Shaping a minibinder against a FabA/FabZ dehydratase

The starting design is a 63-residue minibinder that lays its beta strands against the beta-hydroxyacyl-(acyl-carrier-protein) dehydratase FabA/FabZ from Solidesulfovibrio. All structures and effects described here come from computer prediction, and none has been measured.

Target sequence: MTASSSGIFPVAASLLIPHRPPMAIVESLEQADSGGALAQAQVEVGSPFVRSDGTVEPLILLEIIAQACAAYGGWLAGDAGRGKRAVFLVGVRCFEVLGKAVAGKTMEIAMTLDKAFGGFHLFRGVLRQDGHAVAQASLKAYHPEEPTTGA

Starting binder sequence: MKTIKVGIEEDEDGTPEVTISEYDDDDDDDDFLPFSREYDEEEETFTVVIGENRVTLDLKKLR

Predicted structure:
Amino acid sequence: MTASSSGIFPVAASLLIPHRPPMAIVESLEQADSGGALAQAQVEVGSPFVRSDGTVEPLILLEIIAQACAAYGGWLAGDAGRGKRAVFLVGVRCFEVLGKAVAGKTMEIAMTLDKAFGGFHLFRGVLRQDGHAVAQASLKAYHPEEPTTGA
Amino acid sequence: MKTIKVGIEEDEDGTPEVTISEYDDDDDDDDFLPFSREYDEEEETFTVVIGENRVTLDLKKLR
């Protein structure tokens, strides 16, 4: 096991996931361990994902939680500092929109790792802004395990 | 059984609002629905597929 899960934070999301602007919404993992993580994201005021009233389109909130979970999955797989490997978001459950998020202000995504098996991770994520829960989802991610032992 | 409810409502300005919700009283970890998404920069659309449900946002209409 490499030391890629050493706990040096924050870890830039660009090191963990391949998304590019404007879809690169999650900025960093602020904390992570084997049981959970915290990410930060922001949707800029001029983003195409912002509605005329200044709020973030609700469907984009699911994408933000998904990006955060993909970043955490990449971190769990040891991708930081070694180049990015694929993390596939393959399933969703229990997505709910609980409030509105405002563009131009930081969002925090708190995640728990509920289960891991066979390259799959089951995550639960809650997106908050200004201390208020805005959305939540459960996601299933797949990070292919490639044997590299030289067998 | 899991169901995904996708609602589209207009706000006071006539702008479509999209909501997605799921109803399920069973927390079985085998009940995740397939999930994918696609951003199309040329068409300015964002598409989400959950199970057999497909929602495409026309991002030009959000402005």

The binder's third strand pairs with a target strand, with backbone hydrogen bonds from binder Leu33 and Phe35 to target Val92 and Val90. Nearby, binder Tyr39 and Phe46 cover a largely nonpolar patch around target Met23. Salt bridges join binder Arg37 to target Glu63 and binder Asp11 to target Arg51. Each trial mutates the working design, meaning the best binder so far, and is judged against it.

The first trial combines Phe32→Tyr and Phe35→Leu. Phe32, in a loop, rests on target Gly91 to Arg93, Leu122 and Ser138 to Lys140, while Phe35 reaches target Leu62, Ala66, Leu89, Gly91, Val92 and Leu139. Predicted binding is stronger, and both mutations enter the working design. Tyr32 keeps the same neighbors. Leu35 retains the backbone bond to target Val90 but packs only against Gly91 and Val92. A smaller side chain may let the paired strands settle more comfortably, although this trial cannot separate the two changes.

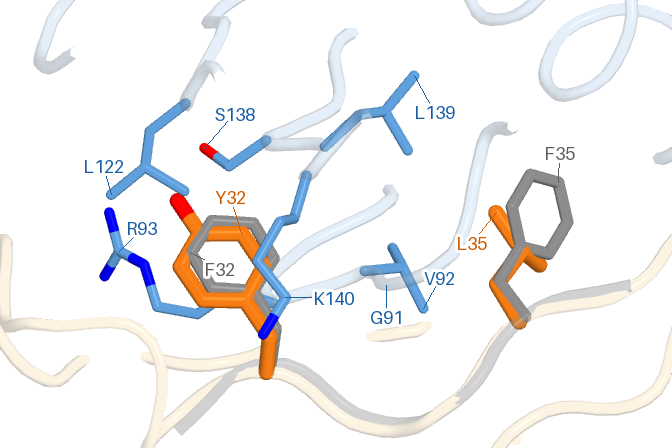
Phe32→Tyr and Phe35→Leu beside target Gly91 to Arg93, Leu122 and Ser138 to Lys140, with old side chains gray, new ones orange and target residues blue. These views use one predicted model apiece and draw its polar contacts as dashes; only those that persist from model to model count as bonds in the text.

Trial 2 makes Ile4→His and Phe46→Tyr. Ile4, on the first strand, only grazes target Arg93, whereas Phe46, on the fourth, lies against target Met23, Leu59, Ile60 and Glu63. The pair is computed to be favorable and is kept. His4 finds no stable partner, while Tyr46 preserves the ring's packing and adds a hydrogen bond to target Glu63. Binder Asp26 also gains a backbone hydrogen bond with target Arg93, and binder Arg37 meets target Ala66. A hydroxyl suits a neighboring carboxylate, but the gain cannot be assigned to that bond.

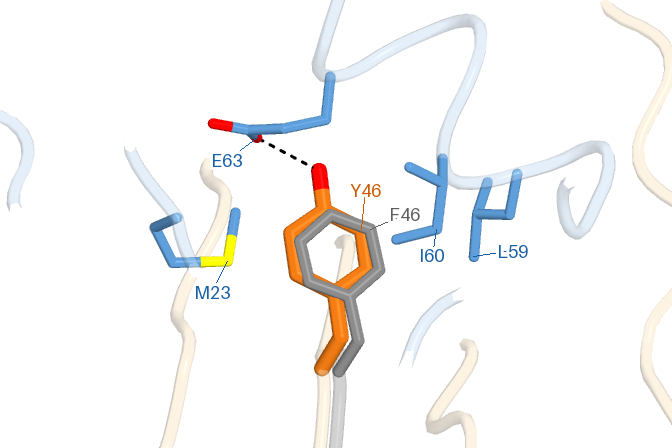
Phe46→Tyr among target Met23, Leu59, Ile60 and Glu63.

In trial 3, Tyr39→Val replaces a third-strand ring that covers target Pro22, Met23 and Phe49. The variant comes out behind in the prediction, so Tyr39 stays. Valine reaches only Met23, and binder Leu62 loses its backbone bond to target Ser52 while picking up target Pro48. The short, branched side chain probably cannot span the nonpolar surface that the ring covers.

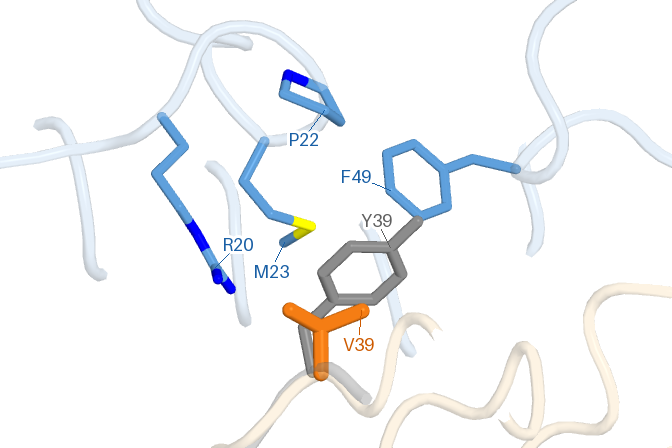
Tyr39→Val near target Arg20, Pro22, Met23 and Phe49.

Trial 4 pairs Leu33→Glu with Leu57→Ala. Leu33 makes the backbone bond to target Val92, and Leu57, on the fifth strand, packs against target Glu57 and Leu59. Predicted binding is much weaker, and the variant is dropped. The prediction cannot place it reliably, so its contacts are unknown. Charging the pairing strand or shrinking a nonpolar side chain could each disturb the interface or the binder's own fold.

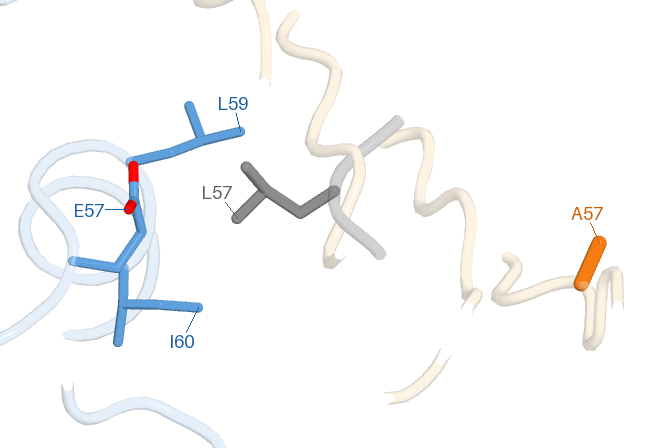
Leu57→Ala, overlaid on the working design's pose, with target Glu57, Leu59 and Ile60.

Trial 5 alters the second strand with Ile20→Leu and Glu22→Asn. Ile20 touches target Val92, Cys94 and Phe95 and bonds to the backbone of Phe95, while Glu22 forms a salt bridge with target Arg93. Together the mutations are predicted to be harmless, but bring no gain and are not kept. Leu20 holds the backbone bond and shifts its packing to Val92 and Arg93, and Asn22 scarcely reaches Arg93. The salt bridge appears dispensable.

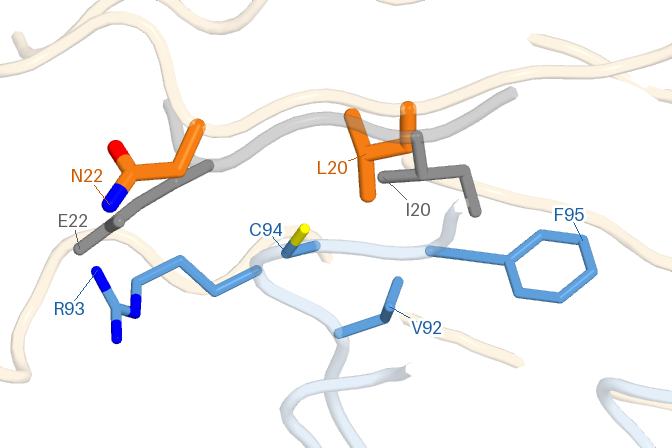
Ile20→Leu and Glu22→Asn alongside target Val92, Arg93, Cys94 and Phe95.

Trial 6 introduces Asp31→Gln and Arg37→Glu. Asp31, in a loop, forms a salt bridge with target Arg93, and Arg37, on the third strand, forms one with target Glu63 while touching Ala66. The combination is computed to be unfavorable and is set aside. Gln31 only brushes Arg93, and Glu37 puts a negative charge close to Glu63. Several other contacts disappear, though binder Glu41 gains a salt bridge with target Arg20. Repulsion and lost charge pairing are plausible causes, in unknown proportions.

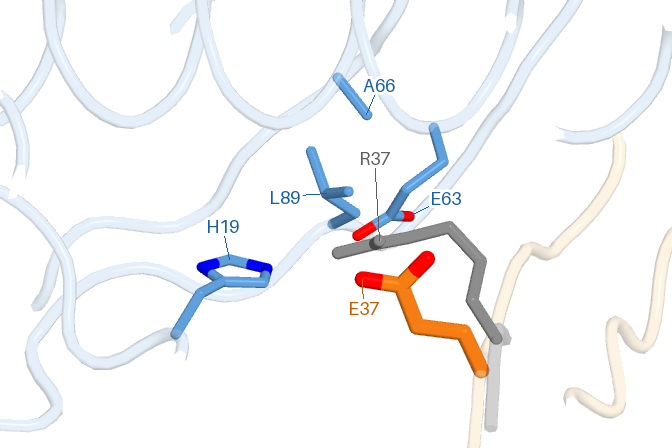
Arg37→Glu with target His19, Glu63, Ala66 and Leu89.

Trial 7 tests Arg37→Lys with Arg63→Met. Arg37 again starts against target Glu63 and Ala66, and Arg63, the binder's terminal residue, just brushes target Val50. This pair is predicted to be harmful, and both arginines remain. Lys37 keeps the salt bridge and the Ala66 contact, and Met63 lightly touches target Val50 to Ser52. However, binder Tyr39 leaves target Phe49, and binder Leu62 leaves target Ser52 and Glu57. The loss may reflect a preference for arginine's broad charged group at 37, or a disturbed binder tail.

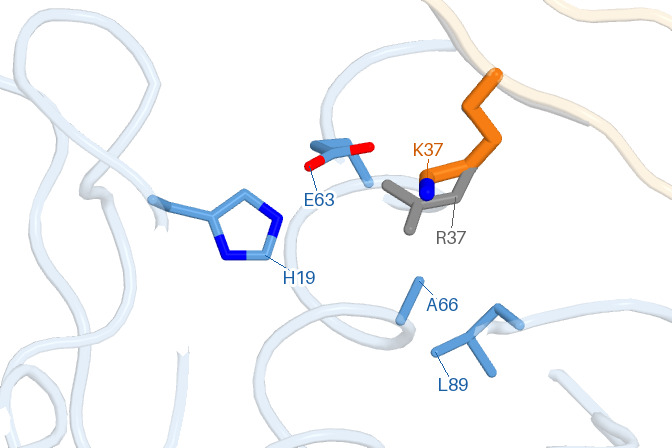
Arg37→Lys with target His19, Glu63, Ala66 and Leu89.

Trial 8 shortens two second-strand residues, with Thr15→Ser and Ile20→Val. Thr15 makes only glancing contact with target Glu57, and Ile20 lies against target Val92, Cys94 and Phe95. The variant comes out ahead in the prediction and becomes the working design. Ser15 hydrogen-bonds to Glu57, while Val20 gives up Val92 but keeps its other contacts. Binder Asp13 gains a salt bridge with target Arg51 and binder Leu59 meets target Pro48, while a few contacts lapse, including the bond from binder Asp26 to target Arg93. The smaller residues may jointly let this strand and its adjoining loop sit better.

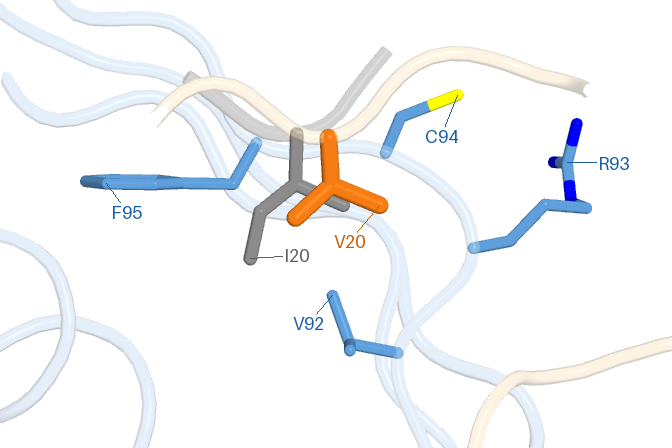
Ile20→Val alongside target Val92, Arg93, Cys94 and Phe95.

Trial 9 is the reversion Tyr32→Phe, at a ring now resting on target Gly91 to Arg93, Leu122, Leu139 and Lys140. Predicted binding is essentially unchanged, and Tyr32 is retained. Phenylalanine touches the same residues, plus target Ser138. The hydroxyl seems to add little, which points to Leu35 as the likelier source of the gain in the first trial.

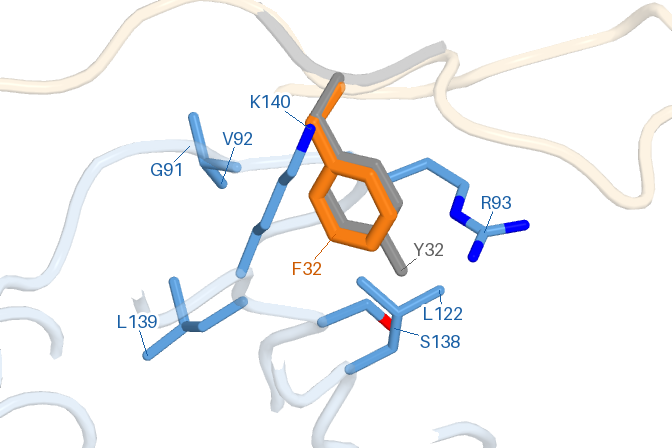
Tyr32→Phe against target Gly91 to Arg93, Leu122 and Ser138 to Lys140.

Trial 10 makes Glu22→Pro, replacing the second-strand residue that packs against target Arg93 and forms a salt bridge with it. The mutation is predicted to be helpful and is carried forward. Pro22 still packs against Arg93, and although the salt bridge is gone, binder Asp24, Asp25 and Asp26 now make backbone hydrogen bonds with that arginine. Proline restricts the backbone and may steer the following acidic loop into a suitable shape. That would also fit the lack of gain with the more flexible asparagine in trial 5.

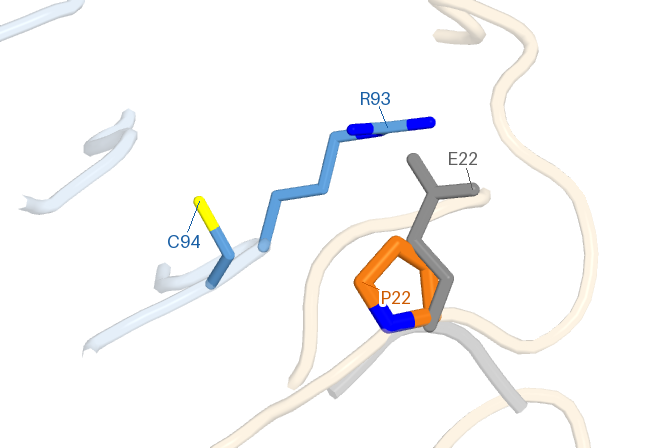
Glu22→Pro next to target Arg93 and Cys94.

Trial 11 combines Ser21→Lys and Asp26→Glu. Ser21, on the second strand, hardly touches target Arg93, and Asp26, in the loop, has a backbone hydrogen bond with it. The variant comes out level in the prediction and is not adopted. Lys21 forms a salt bridge with target Glu96, and Glu26 preserves the backbone bond. An exposed charge pair often gains little, because both partners already interact well with water.

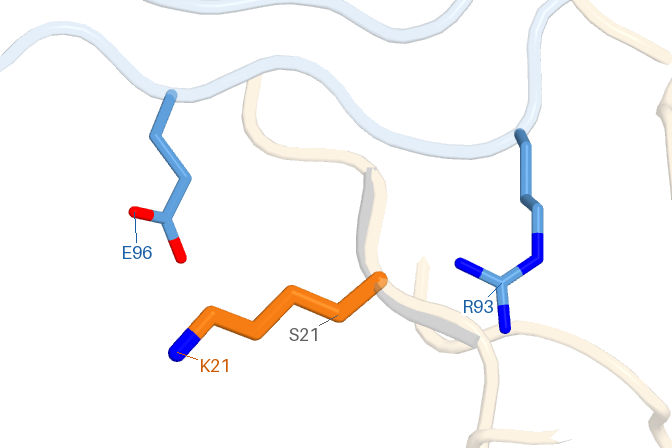
Ser21→Lys near target Arg93 and Glu96.

Trial 12 removes hydroxyls through Tyr32→Phe and Tyr46→Phe. Tyr32 lies on the target surface around Val92 and Leu122, and Tyr46 packs against target Met23, Leu59 and Ile60 while hydrogen-bonding to Glu63. The pair is computed to be neutral, and the tyrosines stay. Both rings keep their packing, but the bond to Glu63 is lost, along with some contacts from the binder's acidic loop. Packing therefore seems to matter more than the hydroxyl at 46, leaving the gain in trial 2 without a clear explanation.

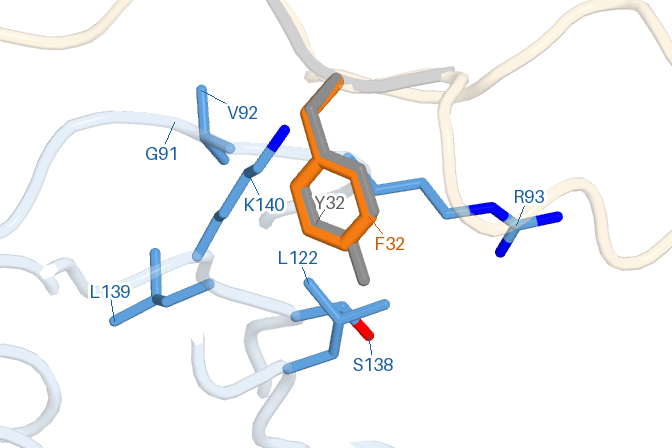
Tyr32→Phe against target Gly91 to Arg93, Leu122 and Ser138 to Lys140.

Trial 13 takes Ser21→Lys alone, again replacing a slight contact with target Arg93. Predicted binding holds steady, so Ser21 remains. The salt bridge to target Glu96 reappears, while binder Asp24 and Asp26 lose their bonds to Arg93. These changes may offset one another, or each may be worth little.

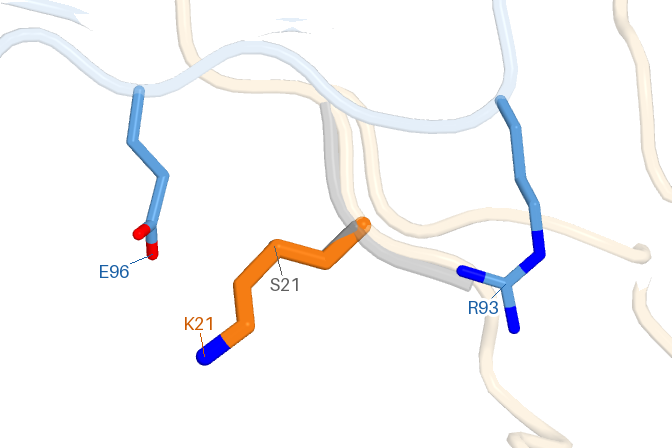
Ser21→Lys near target Arg93 and Glu96.

Trial 14 applies Leu35→Glu and Leu57→Ser. Leu35 bonds to the backbone of target Val90 and packs against Gly91 and Val92, while Leu57 now touches target Glu57 and Ile60. The variant falls far behind in the prediction and is discarded. No dependable pose emerges from which to read contacts. Position 35 faces largely nonpolar surroundings, where a carboxylate would probably be costly to bury, but the loss of Leu57 could equally be responsible.

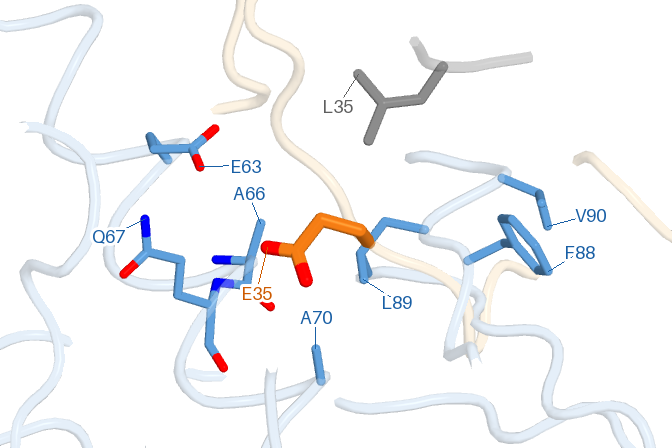
Leu35→Glu, overlaid on the working design's pose, near target Glu63, Ala66, Gln67, Ala70 and Phe88 to Val90.

Trial 15 changes the acidic loop with Asp27→Gly and Asp29→Tyr. Asp27 lightly touches target Arg93 and Leu122, and Asp29 rests on target Phe117 and has a backbone hydrogen bond with Lys140. The mutations are predicted to be harmless but offer no advantage, and neither is kept. Gly27 still skims Arg93, Tyr29 retains both of its predecessor's contacts, and binder Asp26 loses its bond to Arg93. This stretch seems to depend little on these particular side chains.

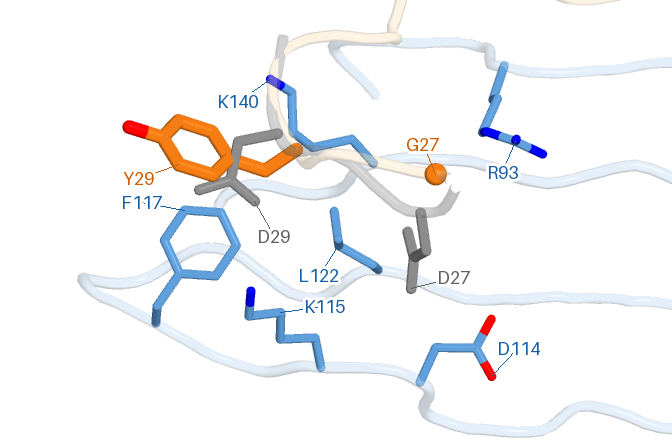
Asp27→Gly and Asp29→Tyr near target Arg93, Asp114, Lys115, Phe117, Leu122 and Lys140.

Trial 16 joins Tyr32→Val to Tyr46→Phe. Tyr32 spans target Gly91 to Arg93, Leu122, Leu139 and Lys140, and Tyr46 sits among target Met23, Leu59, Ile60 and Glu63. The prediction shows no appreciable change, and the working design stands. Val32 no longer reaches Leu122 or Leu139, and Phe46 keeps its packing without the hydrogen bond. Binder Tyr39 regains target Phe49, while binder Val18, Asp24 and Asp26 lose contacts. Position 32 apparently does not require a ring.

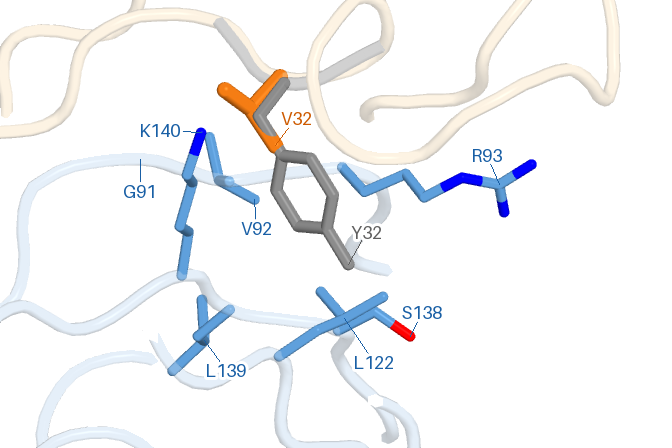
Tyr32→Val against target Gly91 to Arg93, Leu122 and Ser138 to Lys140.

Trial 17 makes His4→Trp and Leu57→Lys. His4 now packs against target Arg93, and Leu57 against target Glu57 and Ile60. The pair is computed to be strongly unfavorable and is not kept. Trp4 still meets Arg93, and Lys57 forms a salt bridge with target Glu57 while touching target Leu59 in place of Ile60. Elsewhere, binder Asp24 and Asp31 lose their bonds to Arg93, and the binder's tail rearranges its contacts. These shifts do not readily explain so large a drop. Every variant lacking Leu57 fares much worse, suggesting that its nonpolar bulk matters, although each also carries another mutation.

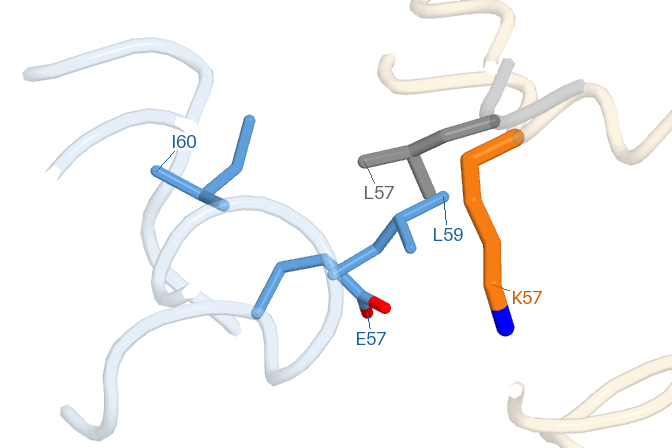
Leu57→Lys with target Glu57, Leu59 and Ile60.

The best design overall is the one formed in trial 10, carrying Ile4→His, Thr15→Ser, Ile20→Val, Glu22→Pro, Phe32→Tyr, Phe35→Leu and Phe46→Tyr. Its predicted binding is much stronger than that of the starting design, and its interface is modelled with confidence.

Final binder sequence: MKTHKVGIEEDEDGSPEVTVSPYDDDDDDDDYLPLSREYDEEEETYTVVIGENRVTLDLKKLR

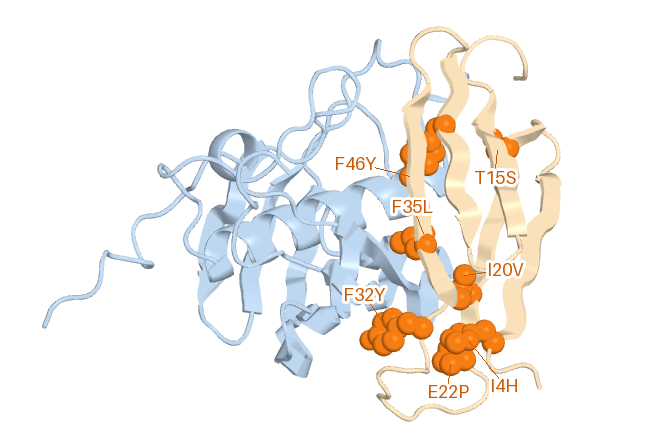
The whole final complex, with the target pale blue, the binder pale orange and side chains that differ from the start shown as orange spheres.

Against this target, the predictions favor backbone pairing from binder positions 35, 33 and 20 to target Val90, Val92 and Phe95, supported by nonpolar side chains. Leucine suits 33 and 35, and valine at 20 is favored together with serine at 15, which bonds to target Glu57. The patch around target Pro22, Met23, Leu59 and Ile60 is best served by tyrosine at binder 39, either aromatic residue tried at 46, and leucine at 57. Arginine at binder 37 complements target Glu63, and proline at binder 22 is favored ahead of the acidic loop around target Arg93. Binder positions 21, 26, 27, 29 and 32 tolerate the replacements tried.

The predictions argue against shrinking binder Tyr39 and, with less certainty because the mutations came in pairs, against replacing Leu57 or Arg37 or placing acidic residues at 33 and 35. They give no reason to chase extra salt bridges at the rim, least of all at the expense of nonpolar packing.